Designing a minibinder against ParE

The surface that the binder covered on ParE, a plasmid stabilization system protein from Neorhizobium, was made of two helices and the strand edge beside them. The binder was a 78-residue miniprotein with three helices. All structures and binding effects described here were computed, not observed in experiments.

Target sequence: MNILFTPEAADELEQVLERVSAVSPSGAKHISQRIEQILKYLAAFPYAGTNANRAGMRRLVVNPYPYAIYYSATDDFVTVLGVRHTAQNPADMPDAR

Starting binder: MTEKEYREWNRRFFRRLLERIDKELSSGGPDGPRRARRLLYLAIIFFLYVSVSPDDLDEESPAVRRFLRWLRRFRRNA

Folding the sequences together gives this model.
């Protein structure tokens, strides 16, 4: 299963890592490893996330961290659409372009 | 964007990450290593779990070779 990032999702992931690193350098390592595990999981189980507010978009929380991965899936690939803090308004979700 | 266009964009983004890491380590001053480490975590995610593969990389690129050497060392510590 192929994993792809939109430009917006890649930028959001970088921002998350920057914010976490500023508070806890070890936390940045740990959240990045957790995100790796989630992407591996989604490659095997692309429909595991819950439906989000937009058609075709799914959401998976990066437990135990307060972040969520927004993505869409087909039979062939998973496209990461955004990486957002769980306290963010869902209406602020990125457009898939 | 098609799958092919996303894959190509992801490859370019990854290559730019490696260049940014080199810049932070060579000219980022005292804080360069910290900024580079954050970028390395992102580069690892793209290399291992996103549609960027060793076959898509220029192995003669000094930045690519440095990244692969670092990755082997980093993963041994996991």
């Amino acid at each position: 299963m192929n994993i792809l990032f939109t430009p917006e999702a890649a930028d959001e992931l970088e921002q998350v890592l920057e914010r976490v690193s500023a508070v806890s350098p070890s936390g940045a390592k740990h959240i990045s490893q957790r995100i790796e595990q989630i992407l591996k999981y989604l490659a095997a189980f692309p429909y595991a996330g819950t439906n989000a507010n937009r058609a075709g978009m799914r959401r998976l929380v990066v437990n135990p961290y307060p972040y969520a991965i927004y993505y869409s899936a087909t039979d062939d690939f998973v496209t990461v659409l955004g990486v957002r803090h769980t306290a963010q308004n869902p209406a602020d979700m990125p457009d898939a372009r | 964007m098609t799958e092919k266009e996303y894959r190509e964009w992801n490859r370019r983004f990854f290559r730019r990450l490696l260049e940014r890491i080199d810049k932070e380590l060579s000219s980022g001053g005292p804080d360069g290593p910290r900024r580079a480490r954050r970028l390395l975590y992102l580069a690892i995610i793209f290399f291992l779990y996103v549609s960027v593969s060793p076959d898509d990389l220029d192995e003669e690129s000094p930045a690519v070779r440095r990244f692969l050497r670092w990755l082997r060392r980093f993963r041994r510590n996991a």

Each mutant was built on the best design so far, called the reference, and compared with it. Replacements always refer to the binder.

The first mutant was M1W+N10W. Met1 had no lasting contact with ParE, while Asn10 lay against the target's Phe5 and hydrogen-bonded to its backbone. The mutant was predicted to bind more weakly. Trp1 reached ParE's Pro7, but Trp10 lost hold of the target. A small amide probably suited the strand edge better than a bulky ring, although the binder's Tyr6 picked up a bond to that backbone.

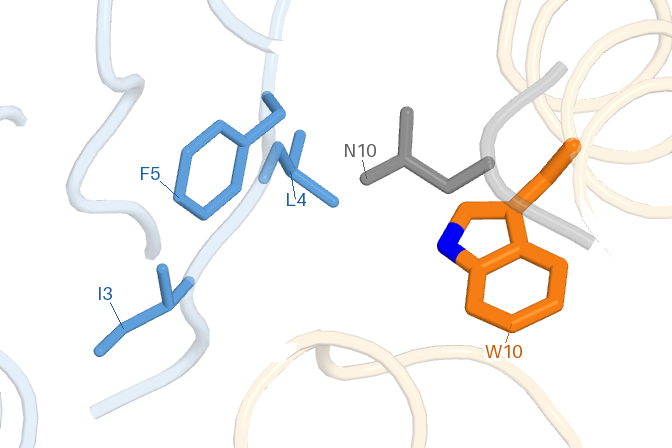
N10W beside ParE's Ile3, Leu4 and Phe5, with the old side chain gray, the new one orange and target residues blue. These views use one predicted model apiece and draw its polar contacts as dashes; the text counts only contacts that most of the models share.

In E3D+L42D, Glu3 had rested on ParE's Leu4 and Phe77, and Leu42 on its Leu13, Glu14 and Leu17. This mutant ranked far lower, and the complex could not be modelled reliably. A plausible cause was the cost of burying a carboxylate among leucines and next to a glutamate, though E3D was not tested separately.

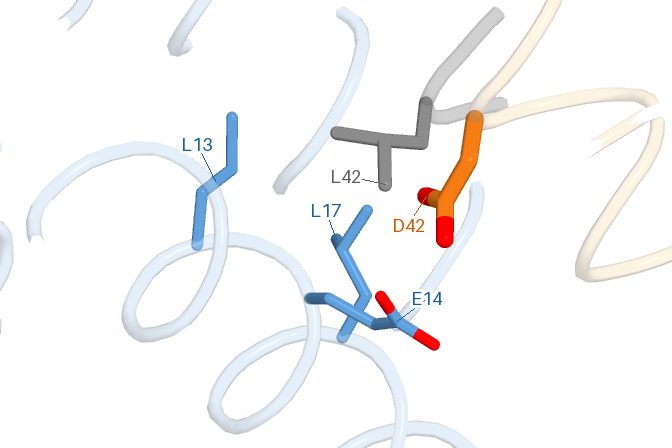
L42D near ParE's Leu13, Glu14 and Leu17, with the mutant laid onto the reference pose.

F46M+Y49N replaced two aromatic residues. Phe46 had touched the target's Phe5, and Tyr49 its Glu36, Leu39 and Lys40. Predicted binding was about the same. Met46 kept Phe5, while Asn49 met Ile3 and Leu39 and hydrogen-bonded to the backbone of Lys40. The new contacts may have made up for the smaller side chains.

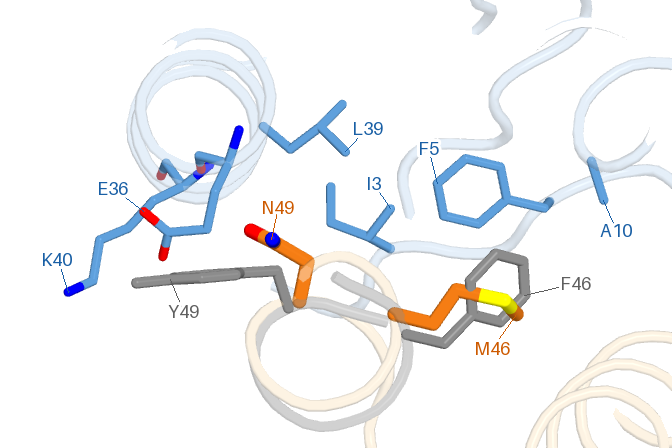
Y49N and F46M among ParE's Ile3, Phe5, Glu36, Leu39 and Lys40.

R20Y+L42M changed Arg20, which formed a salt bridge with ParE's Glu14, along with Leu42 on the Leu13 and Leu17 patch. The mutant ranked lower. Met42 retained all of leucine's partners, but Tyr20 found none. The missing salt bridge was a likely cost, though methionine may also have fitted less snugly.

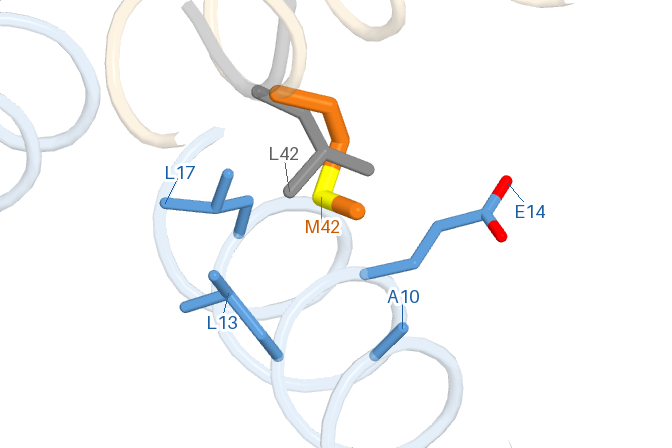
L42M against ParE's Leu13, Glu14 and Leu17.

N10V+L42I revisited Asn10, bonded to the backbone of the target's Phe5, and Leu42, seated on the target's first helix. Binding was predicted to be far weaker. Val10 came away from ParE, and Ile42 kept Glu14 and Leu17 but lost Leu13. Valine has no side-chain group for hydrogen bonding, and isoleucine branches closer to the backbone than leucine, so both may have contributed.

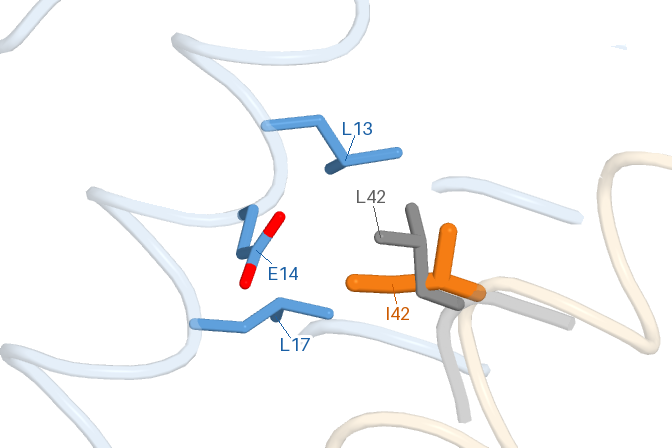
L42I beside ParE's Leu13, Glu14 and Leu17.

Next came R38M+Y49F. Arg38 had touched ParE's Leu17 and formed a salt bridge with Glu18, and Tyr49 had lain across Glu36, Leu39 and Lys40. The mutant was predicted to bind more tightly and became the reference. Met38 spread over Glu14, Leu17, Glu18 and Ser21, and Phe49 added Ile3 to tyrosine's partners. Meanwhile the binder's Arg34 took over the bridge to Glu18 and hydrogen-bonded to Ser21. The pair apparently improved nonpolar contact without leaving Glu18 unpaired, but their shares could not be separated.

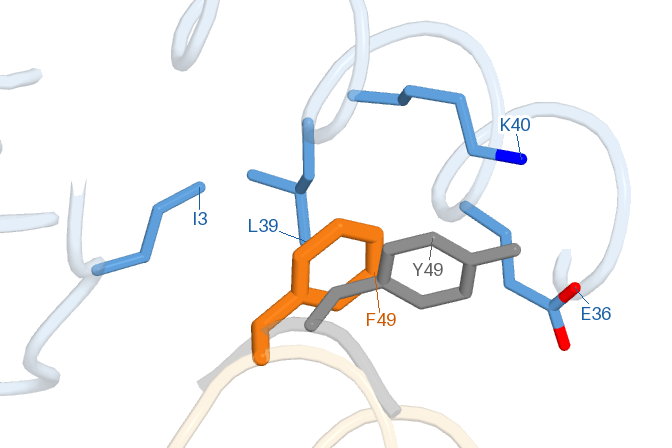
Y49F among ParE's Ile3, Glu36, Leu39 and Lys40.

E3M+F46N altered Glu3, which now touched only the target's Phe77, and Phe46, which covered its Phe5 and Ala10. It ranked lower than the new reference. Met3 stayed on Phe77, whereas Asn46 only grazed Phe5. A short polar side chain was probably poor cover for a patch where the longer, nonpolar methionine had been tolerated.

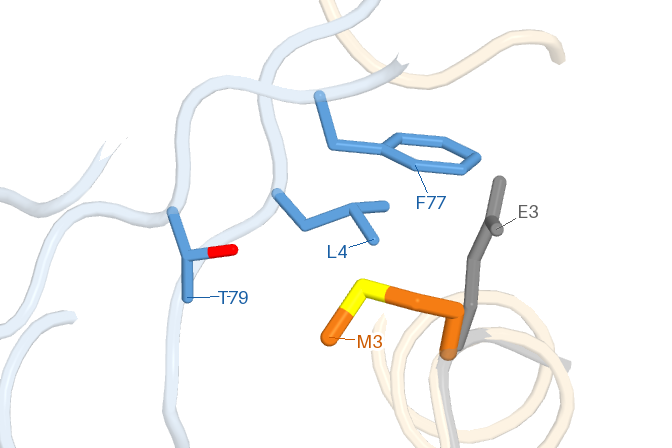
E3M near ParE's Leu4, Phe77 and Thr79.

For E3R+V50A, the old contacts were Glu3 with ParE's Phe77 and Val50 with its Phe5. The ranking was essentially unchanged. Arg3 kept Phe77 and gained a salt bridge to Asp76, and Ala50 still reached Phe5. A bridge at the rim may have been worth little, since water competes for exposed charges, or small losses elsewhere may have offset it.

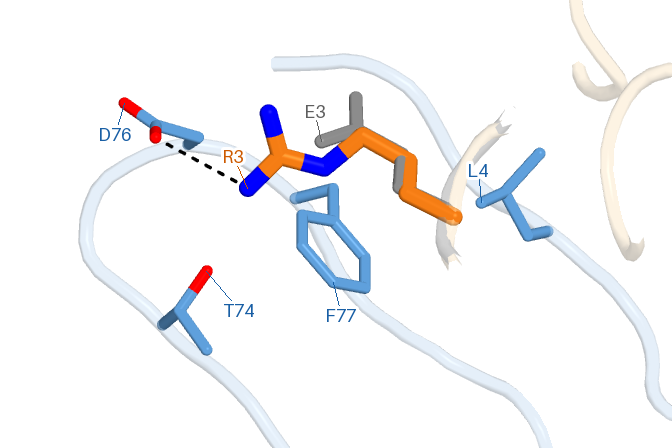
E3R near ParE's Leu4, Asp76 and Phe77.

I44M+I45L changed neighbours in the binder's second helix. Ile44 had just brushed the target's Glu36, while Ile45 touched Phe5, Leu13 and Ile35. With tighter predicted binding, this mutant became the reference, carrying Met38 and Phe49 with it. Met44 remained marginal, Leu45 lay against Ile35 and Glu36, and the binder's Phe74 gained Gln33. These contacts did not clearly explain the gain. Methionine and leucine both favor helices more than isoleucine does, which may have helped.

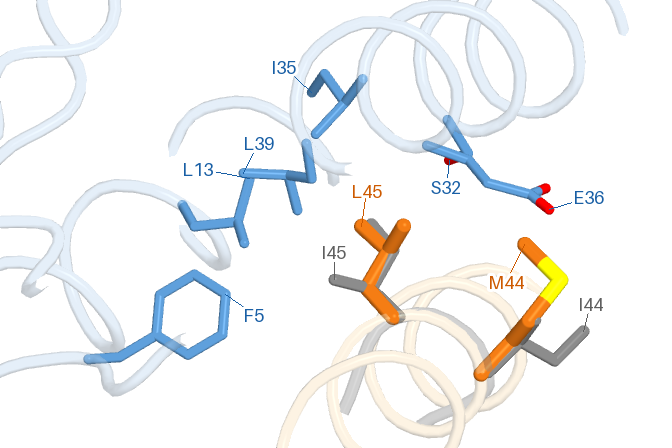
I45L and I44M near ParE's Phe5, Leu13, Ile35 and Glu36.

E3R+Y41L again replaced Glu3, beside ParE's Phe77, this time with Tyr41, which lay along Ala28, Lys29 and Ser32. The mutant ranked about level with the reference. Arg3 bridged to Asp76 once more, and Leu41 held Ala28 and Ser32 but gave up Lys29. The tyrosine ring seemed dispensable, unless the new bridge masked its loss.

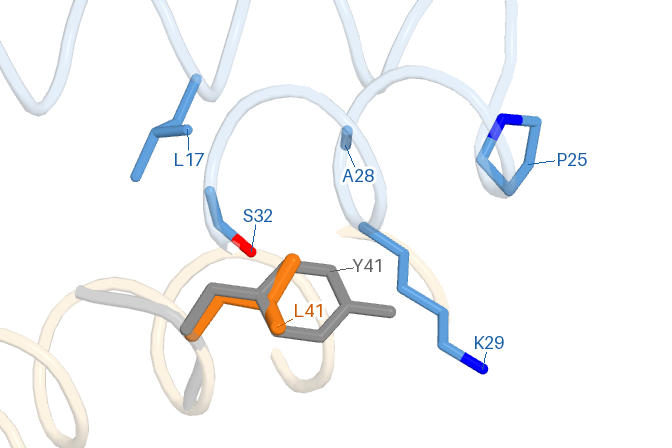
Y41L beside ParE's Ala28, Lys29 and Ser32.

In Y6L+F13Y, Tyr6 had covered the target's Leu4, Thr6 and Pro7, and Phe13 had touched Ala10. Predicted binding hardly moved. Leu6 retained only Leu4, while Tyr13 kept Ala10 and added a hydrogen bond to Glu14. Either the loss and gain cancelled, or neither mattered much.

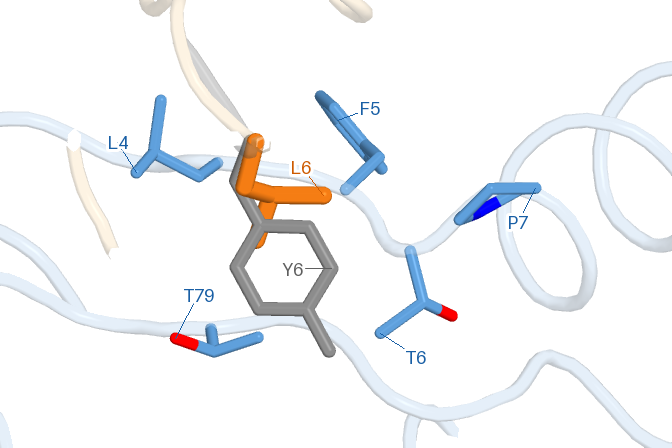
Y6L near ParE's Leu4, Thr6 and Pro7.

S27A+F46M paired Ser27, which sat clear of the target, with Phe46, which touched its Phe5 and Ala10. The two designs ranked about equally. Ala27 also stayed clear, and Met46 kept Phe5 but not Ala10. Taken with the earlier methionine and asparagine mutants, this suggested that position 46 needed nonpolar bulk more than a ring.

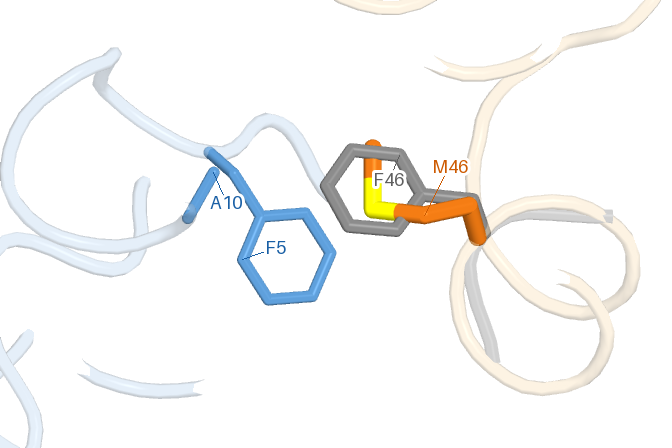
F46M beside ParE's Phe5 and Ala10.

F49Y+R75A involved two residues that shared ParE's Glu36. Phe49 touched Ile3, Glu36, Leu39 and Lys40, and in this reference its backbone also hydrogen-bonded to that of Ile3. Arg75 formed a salt bridge with Glu36, despite lying near the positive Lys40. The mutant was predicted to bind more weakly. Tyr49 hydrogen-bonded to Glu36 but lost Ile3, and Ala75 no longer reached the target. The hydroxyl apparently did not repay those losses.

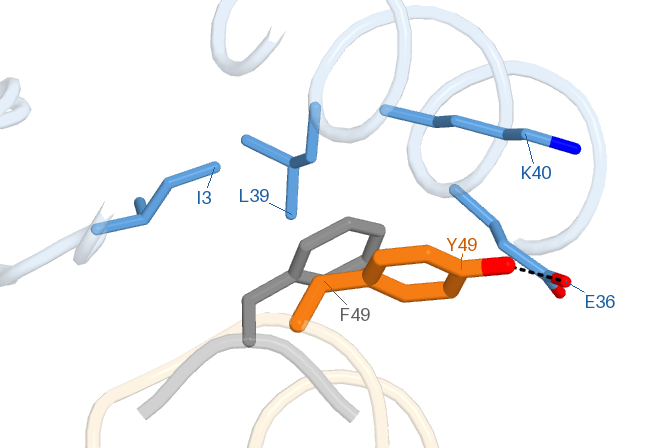
F49Y among ParE's Ile3, Glu36, Leu39 and Lys40.

F49L+F74L exchanged Phe49, between the target's strand and second helix, and Phe74, which lay on its Lys29 and Gln33. The result was a lower rank. Leu49 touched the same residues as phenylalanine but lacked the backbone bond to Ile3, and Leu74 kept only Lys29. The smaller side chains may have filled these sites less well.

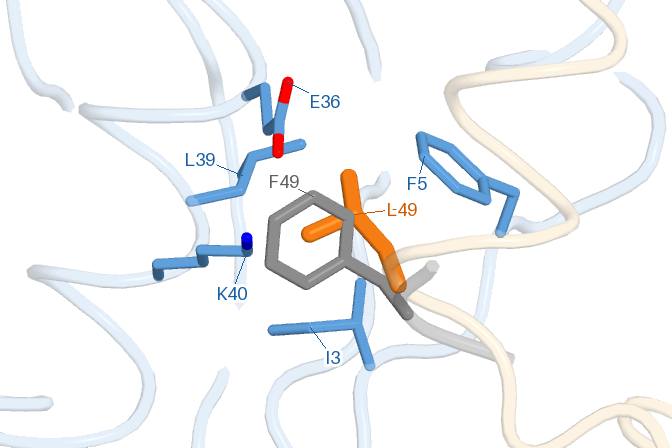
F49L near ParE's Ile3, Phe5, Glu36, Leu39 and Lys40.

F49L+R75V combined the same change at Phe49, beside ParE's Ile3 and Leu39, with replacement of Arg75, the partner of Glu36. Weaker binding was predicted here too. Leu49 again lacked the backbone bond, and Val75 stood away from the target. Losing the salt bridge may have hurt, but Arg75 was never changed without Phe49, so its own value remained uncertain.

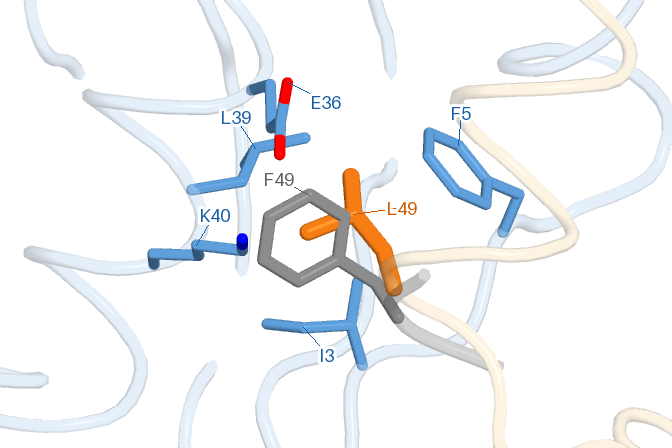
F49L against ParE's Ile3, Glu36, Leu39 and Lys40.

In R34Y+A78I, Arg34 had bridged to the target's Glu18, hydrogen-bonded to Ser21 and touched Ala22, while Ala78 only skimmed Gln33. This mutant ranked lower. Tyr34 shifted to Pro25, and Ile78 made no lasting contact. Since Ala78 had offered so little, the loss of arginine's polar interactions was the likelier cause.

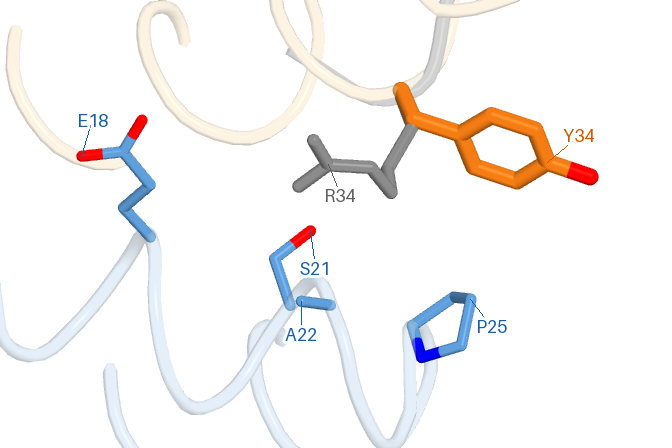
R34Y near ParE's Glu18, Ser21, Ala22 and Pro25.

M38R+F74Y replaced Met38, which spanned ParE's Glu14, Leu17, Glu18 and Ser21, and Phe74, on Lys29 and Gln33. It was predicted to bind more weakly. Arg38 touched only Glu18, without regaining its salt bridge, and Tyr74 lost Gln33. With the binder's Arg34 already serving Glu18, a second arginine probably added little while uncovering Leu17, though the change at position 74 may have shared the cost.

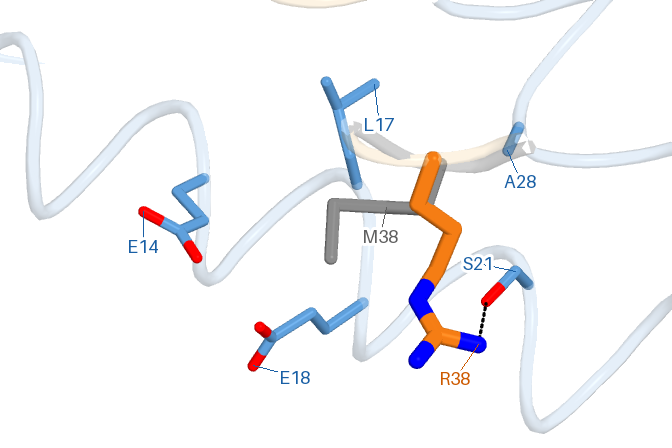
M38R beside ParE's Glu14, Leu17, Glu18 and Ser21.

The best design overall was therefore R38M+I44M+I45L+Y49F. It ranked far higher than the starting binder, and its interface was predicted with confidence.

Final binder: MTEKEYREWNRRFFRRLLERIDKELSSGGPDGPRRARMLLYLAMLFFLFVSVSPDDLDEESPAVRRFLRWLRRFRRNA

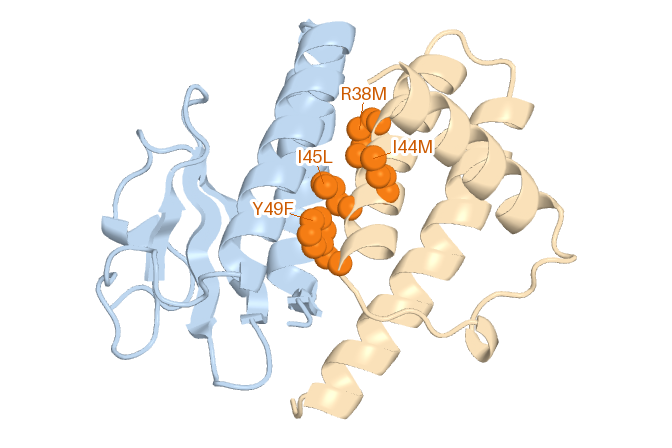
The whole final complex, with ParE pale blue, the binder pale orange and the side chains that differ from the start as orange spheres.

Because replacements came in pairs, the lessons for single positions were inferences. The predictions favored a nonpolar centre on the binder's second helix: Met38 and Leu42 over ParE's Leu13 and Leu17 patch, Leu45 against Ile35 with Met44 alongside, phenylalanine or methionine at 46 over Phe5, and Phe49 reaching from Ile3 to Leu39. Around that centre they favored specific polar partners, with Asn10 bonding to the backbone of the target's Phe5, and Arg20, Arg34 and Arg75 pairing with its Glu14, Glu18 and Glu36. The binder's Phe74 also seemed worth keeping against Lys29 and Gln33.

Binder positions 3, 6, 13, 41 and 50 appeared more forgiving, and an extra salt bridge at the rim brought no evident predicted gain. The predictions argued against a short polar residue at 46, trading those arginines for uncharged side chains and, most strongly, the combinations that put aspartate at 42 or replaced Asn10 and Leu42 together.